# A nanobody against a Toprim domain-containing protein

The target is a Toprim domain-containing protein from Candidatus Pacearchaeota: MNEKLLKEMDNAKGYLIIVEGKKDKWALEQLGFRNIFVIHETGKSLGEKIEQIQQICSKKDKACILTDFDKKGKQMYLLLKSKLNESGVRMYNTLRNSLLKERISHIEGLYKYMEKQEEKNETRRNNS

The starting nanobody, numbered sequentially like the target, is: QVQLQESGGGSVQAGGSLKLSCAASGRTYSIIAMGWFRQAPGQDREFVATIGYGGKTKYADSVKGRFTISRDNAKNTGYLQMNSLKPEDTAVYYCAAVRRLRLRRVSDADYWGQGTQVTVSS

Backbone model:
């Protein structure tokens, strides 16, 4: 396992995590994330969702936007980032940037990605 | 950064039950998997059970059907319910936690408790 990524994930667990759908939420819950807001689960307008996020984050919390890295997910990221910045919500971008560098395309697949990384590290230890 | 404290150990007769607890403190949200290992005199520390943050469990074959691992994420506490205890279950039981998905081997654990003695008499 990449120790830098583990530390970045640990840091993010203290923040509000914003994801697209229920499958993303499930995958992150298996990794120990607790504070997850699902954009597509509510029947509210985007403005109402931004207000909800603002109420949750307050002055001391940050938000971590983990929408997918496909075209739609990147567009959603930019829109959310803009609207949340306008509302005074602080961002934690480090984890998202690291996931992009790892070429993860969908947050739903993060659990499987980590399983592969743990298998790879176990093989390396056994061979040394 | 994380400290683990076991409790609930003791002596019971064969066929009895005990429930072990493991309270985590410190940076507890970094823990993904929790588990129990045990070490009998003269033996290596061996895997007993593990539970993921979402509740997925695995057990050693020797304890399947008799032991139940659980956790309360709000309390940062893990539990091991041990039923139908046998003299062969006598050991020091150690709580372990890991920042990763897999907790199966001694070398996987990031954090250990100090251990609690379980003694099962005939």
């Amino acid at each position: 396992m990449n120790e830098k990524l583990l530390k970045e994930m640990d840091n993010a667990k203290g923040y509000l995590i914003i994801v697209e759908g229920k499958k993303d939420k499930w995958a992150l819950e298996q990794l120990g994330f607790r504070n997850i807001f699902v954009i597509h689960e509510t029947g509210k307008s985007l403005g109402e969702k931004i207000e909800q996020i603002q109420q949750i984050c307050s002055k001391k919390d940050k938000a971590c936007i983990l929408t997918d890295f496909d075209k739609k997910g990147k567009q959603m990221y930019l829109l959310l980032k803009s609207k949340l910045n306008e509302s005074g919500v602080r961002m934690y971008n480090t984890l998202r940037n690291s996931l992009l560098k790892e070429r993860i395309s969908h947050i739903e697949g993060l659990y499987k990605y980590m399983e592969k990384q743990e298998e790879k590290n176990e093989t390396r230890r056994n061979n040394s | 950064q994380v400290q683990l404290q076991e409790s609930g150990g003791g002596s019971v007769q064969a066929g009895g039950s005990l429930k072990l607890s493991c309270a985590a403190s410190g940076r507890t949200y970094s823990i993904i998997a929790m588990g129990w290992f045990r070490q009998a005199p003269g033996q290596d520390r061996e895997f007993v059970a593990t539970i993921g943050y979402g509740g997925k469990t695995k057990y050693a074959d020797s304890v399947k059907g008799r032991f139940t691992i659980s956790r309360d994420n709000a309390k940062n506490t893990g539990y091991l319910q041990m039923n139908s205890l046998k003299p062969e279950d006598t050991a020091v039981y150690y709580c372990a936690a890991v920042r990763r998905l897999r907790l199966r081997r001694v070398s996987d654990a990031d954090y250990w408790g100090q251990g609690t003695q379980v003694t099962v008499s005939s």

All structures and binding effects here are inferred by computation rather than observed.

## The three CDR loops

The first variant pairs R27H in CDR1 with L101H in CDR3. The starting nanobody has no reliable placement on the target, so neither old residue has a known partner. The predicted effect on binding is detrimental. The placement stays uncertain, neither swap can be singled out, and both are dropped.

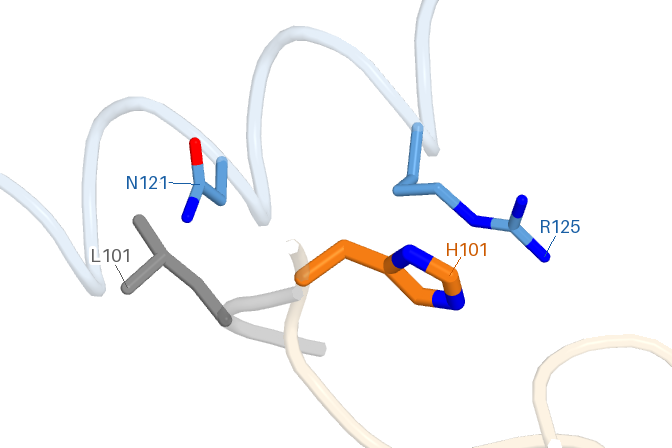
L101H near target N121 and R125, with the old binder laid onto the new pose, the old side chain gray, the new one orange and target residues blue. The close-ups each come from a single predicted structure, whose polar contacts are dashed; some don't hold up in repeat predictions, and the text doesn't count them.

Next, G54A adds a methyl group in CDR2, where the glycine has no established contact. The variant shows essentially unchanged predicted binding. The alanine rests against target Q30, apparently to little benefit, and is not kept.

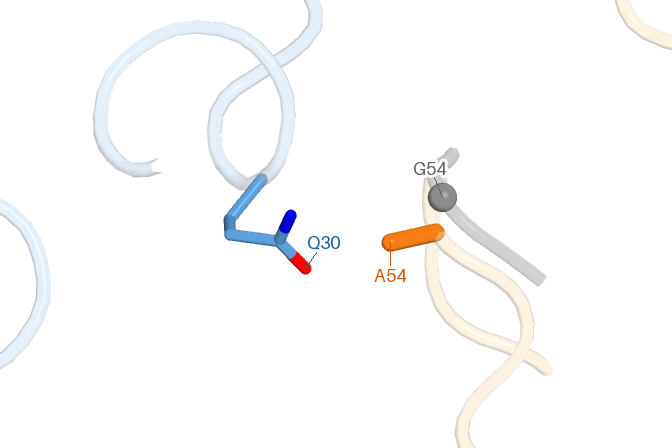
G54A beside target Q30.

G52R and G54R replace two CDR2 glycines, both without known partners, with long, positive side chains. Predicted binding remains comparable. The nanobody still finds no definite position, and the starting sequence stands.

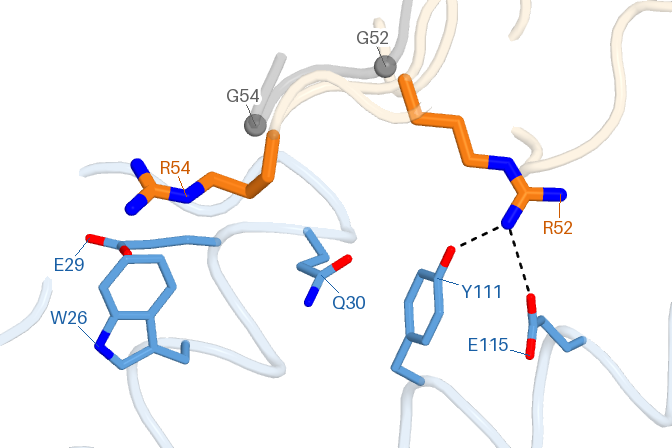
G52R and G54R with target W26, E29, Q30, Y111 and E115.

G54N puts a small amide in CDR2 while R100K trades one positive residue for another in CDR3, again with no earlier contacts to go on. This variant is predicted to perform on par with the start. Its docking is also unresolved, and neither swap is kept.

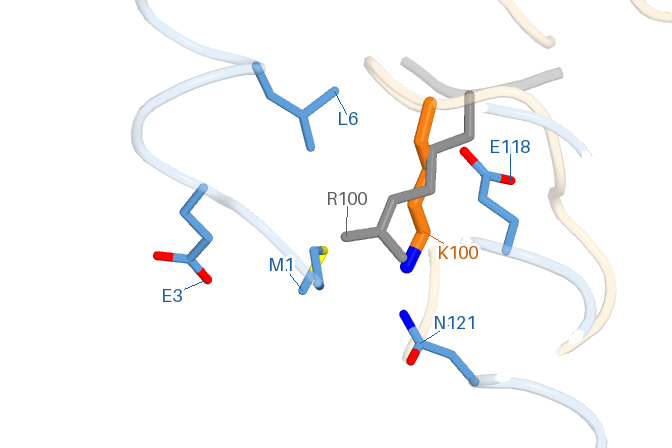
R100K with target M1, E3, L6, E118 and N121.

Y29F removes a hydroxyl in CDR1 and comes together with G52R; neither old residue has an assignable contact. The predicted effect is favorable, and the pair becomes the best design so far. F29 lies against target K13 and hydrogen-bonds to it through the backbone, while R52 hydrogen-bonds to target Y111 and forms a salt bridge with target E115. Holding two separate patches may settle the nanobody, though neither swap is tested alone.

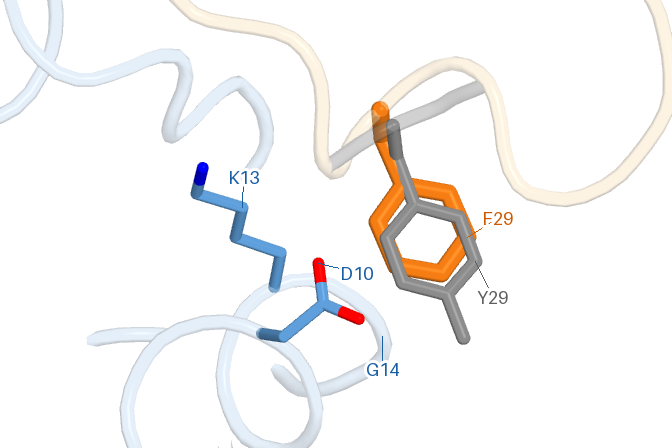
Y29F with target D10, K13 and G14.

## Around target Q30 and L31

L101R changes a CDR3 leucine that nestles among target L31, Y111, M114, E115 and E118, with a backbone hydrogen bond to that last residue. The variant shows much poorer predicted binding, and the docking becomes uncertain. Despite the nearby glutamates, this spot probably needs a nonpolar side chain, so the leucine stays.

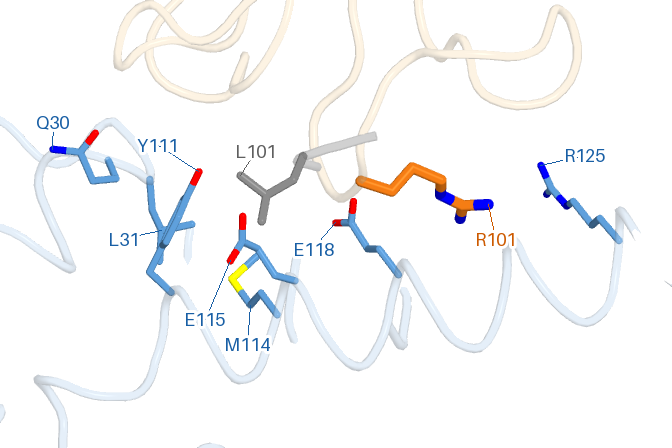
L101R, laid onto the earlier design's pose, with target Q30, L31, Y111, M114, E115, E118 and R125.

In CDR2, Y53P replaces a tyrosine that lies over target loop residues G32 and R34 and hydrogen-bonds to the arginine. Predicted binding improves, and the swap is carried forward. The proline gives up that bond and sits against target Q30 and G32. Its compact ring may fit better while stiffening the binder's loop.

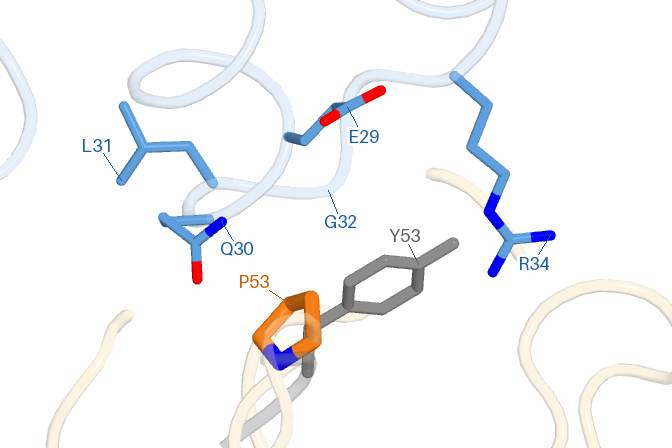
Y53P with target E29, Q30, L31, G32 and R34.

P53N then exchanges that ring, and its fit against target Q30 and G32, for a polar amide. The variant is predicted to perform far worse than the best design so far, and it has no dependable placement. Asparagine is more flexible and lacks the nonpolar ring surface of both proline and tyrosine, which may explain the loss. Proline is retained.

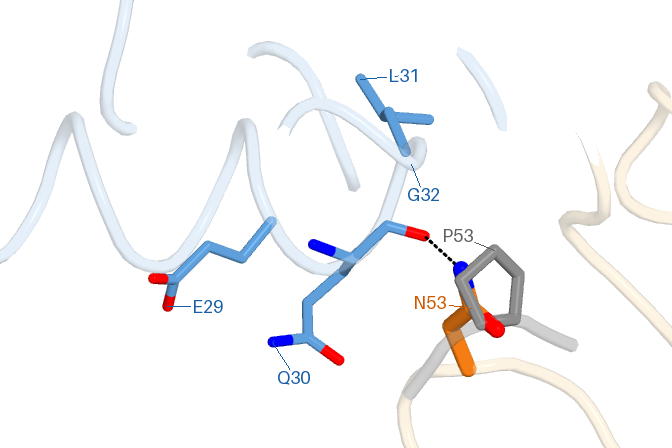
P53N with target E29, Q30, L31 and G32.

I32V shortens a CDR1 side chain that leans on target L31. The computed effect on binding is favorable, and valine is adopted. It only grazes target K13 and L31, but binder R100 gains contact with target E118. Less bulk may let CDR3 settle closer.

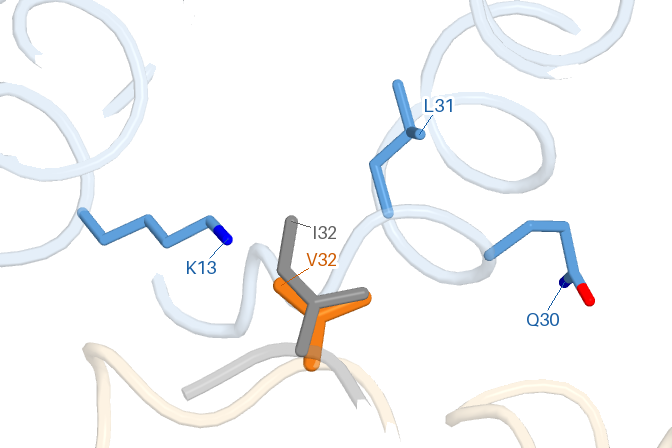
I32V with target K13, Q30 and L31.

## The target's N-terminal helix

R100S shortens a CDR3 residue that forms a salt bridge with target E3 and lies along target L6 and E118. The variant shows much weaker predicted binding and is set aside. Serine keeps only the contact with target L6, and binder L101 and R102 lose their backbone hydrogen bonds to target E118. The arginine's reach and charge seem to hold this stretch of loop in place.

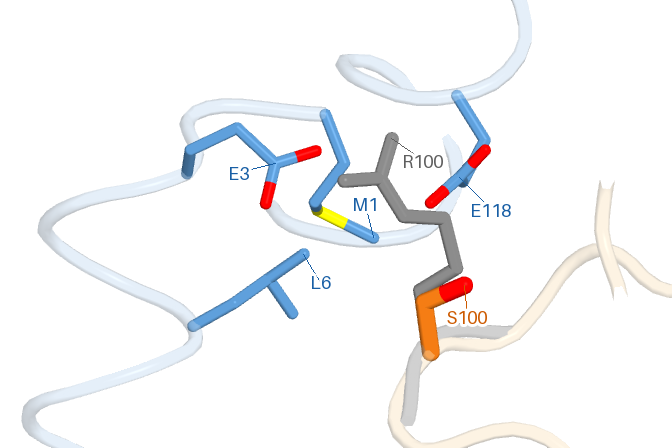
R100S with target M1, E3, L6 and E118.

S30T and G54R come together next. In CDR1, S30 hydrogen-bonds to target D10, while G54 just brushes target Q30. Predicted binding deteriorates sharply, and both swaps are discarded. With the placement now uncertain, the contacts cannot tell us which is responsible.

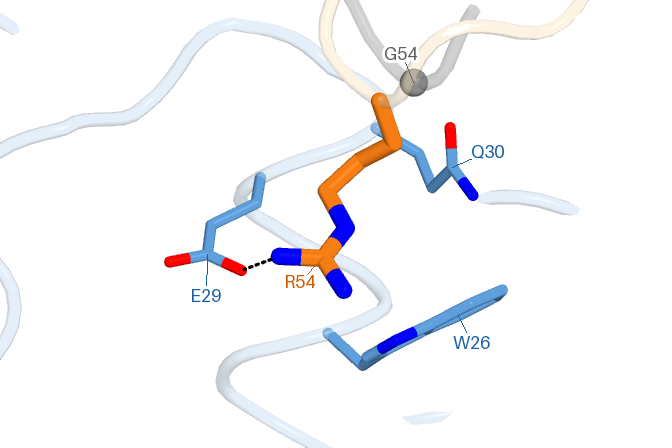
G54R with target W26, E29 and Q30.

S30G, on its own, removes the side chain that bonds to target D10. The variant is predicted to perform far worse than the best design so far. Glycine makes only a glancing contact with target K13, binder R27 loses its hydrogen bond to the backbone of target D10, and binder L101 loses touch with target M114. Serine stays; its small polar side chain probably steadies CDR1 in this pose.

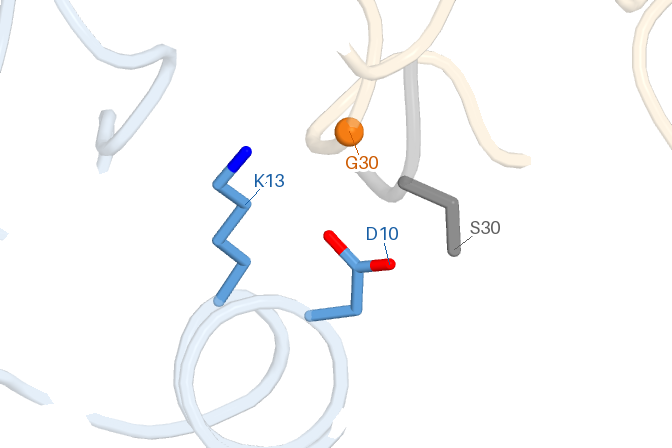
S30G with target D10 and K13.

## CDR2, CDR3 and the target's C-terminal helix

G54R is now paired with R102V. G54 skims target Q30, while R102 in CDR3 makes a backbone hydrogen bond to target E118, touches target E122 and sits near the like charge of target R125. The predicted effect is favorable, and both swaps are kept.

The pose shifts. R54 lies against target Q30 and Y111, hydrogen-bonding to the first and making a backbone hydrogen bond with the second. V102 keeps the backbone bond and fits against target E118, E119 and E122, presumably relieving the repulsion. Binder R52 adds packing against target E115, while R27 and F29 leave target D10 and K13 for the neighborhood of target R34. Either swap could drive the gain.

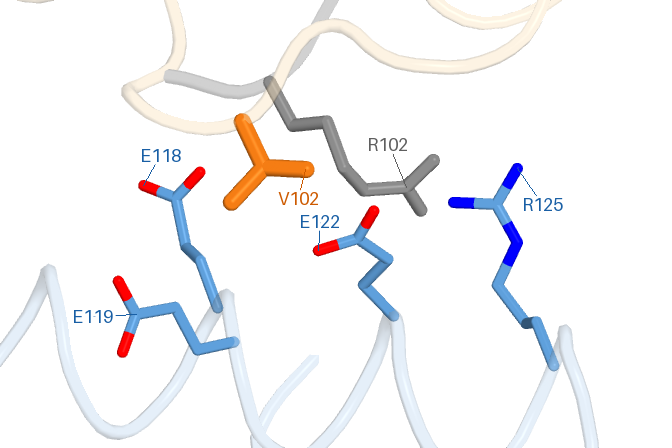
R102V with target E118, E119, E122 and R125.

V98S changes a CDR3 residue with no lasting target contact. The variant shows better predicted binding and becomes the best design so far. Serine makes no steady contact either, but binder R99 gains a salt bridge with target D10, while binder R100 moves near the like charge of target K13. The benefit is probably indirect, through the shape of the loop.

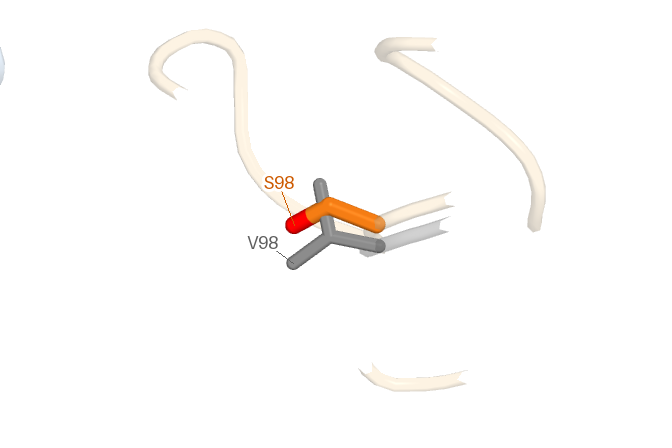
V98S, with no target residue close enough to be drawn.

R54H replaces the arginine that bonds to target Q30 and Y111 with a shorter ring. Predicted binding deteriorates greatly, so arginine stays. Histidine touches target W26 and Y111 and hydrogen-bonds to the latter, but loses target Q30. Binder R52 loses its packing against target E115 and E119, and binder P53 against target Y111. A new salt bridge from binder K56 to target E115 apparently cannot compensate.

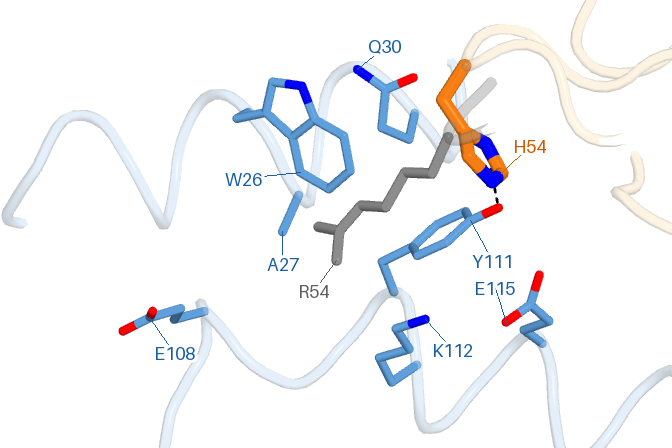
R54H with target W26, A27, Q30, E108, Y111, K112 and E115.

R54S puts a much smaller side chain at the same junction of target Q30 and Y111. The variant is predicted to perform far worse than the best design so far and is not kept. Serine makes only a backbone hydrogen bond with target Q30. Binder R52 again loses its packing and K56 pairs with target E115, while F29 moves from target R34 to K13 and G14. In this pose, arginine's length seems necessary to engage target Q30 and Y111 together.

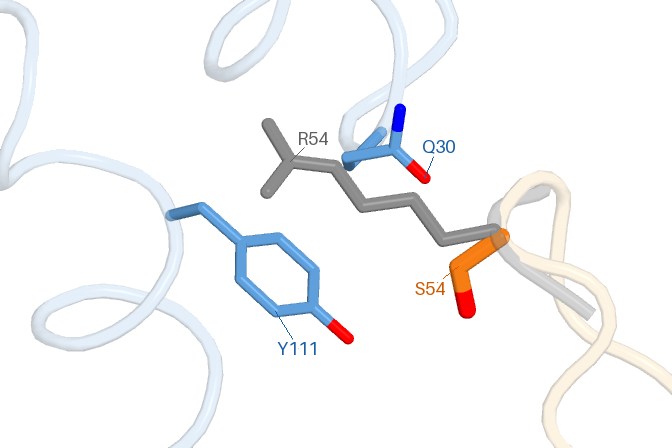
R54S with target Q30 and Y111, with the old binder laid onto the new pose.

## The whole interface

The best design overall carries Y29F, I32V, G52R, Y53P, G54R, V98S and R102V. It is predicted to bind far better than the start, with a confidently modelled interface: QVQLQESGGGSVQAGGSLKLSCAASGRTFSIVAMGWFRQAPGQDREFVATIRPRGKTKYADSVKGRFTISRDNAKNTGYLQMNSLKPEDTAVYYCAASRRLVLRRVSDADYWGQGTQVTVSS

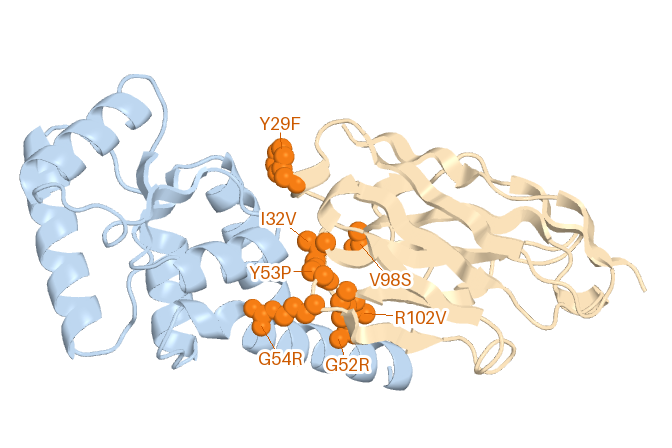
The final complex, with the target pale blue, the binder pale orange and side chains that differ from the start as orange spheres.

The predictions favor a nonpolar center flanked by positive charge. Binder L101 fills the patch around target L31, Y111 and M114, with a compact V32 nearby, and the backbone of L101 and V102 bonds to target E118. In CDR2, position 53 suits a rigid proline, and position 54 a long arginine spanning target Q30 and Y111. Binder R52 pairs with target E115 and E119, K56 with target E119, and R99 and R100 with target D10. At the edges, binder F29 rests on target R34, and binder R104, R105 and D108 engage target E122, R125 and N126.

The models also favor serine at binder position 98 and at 30, although S30 is tested only before the pose shifts and makes no final contact. They argue against charge at 101, asparagine at 53, and shortening R54 or R100. Extra positive charge appears useful where an acidic or polar partner is within reach, whereas beside target R125 the favored design has a small, neutral residue at binder position 102.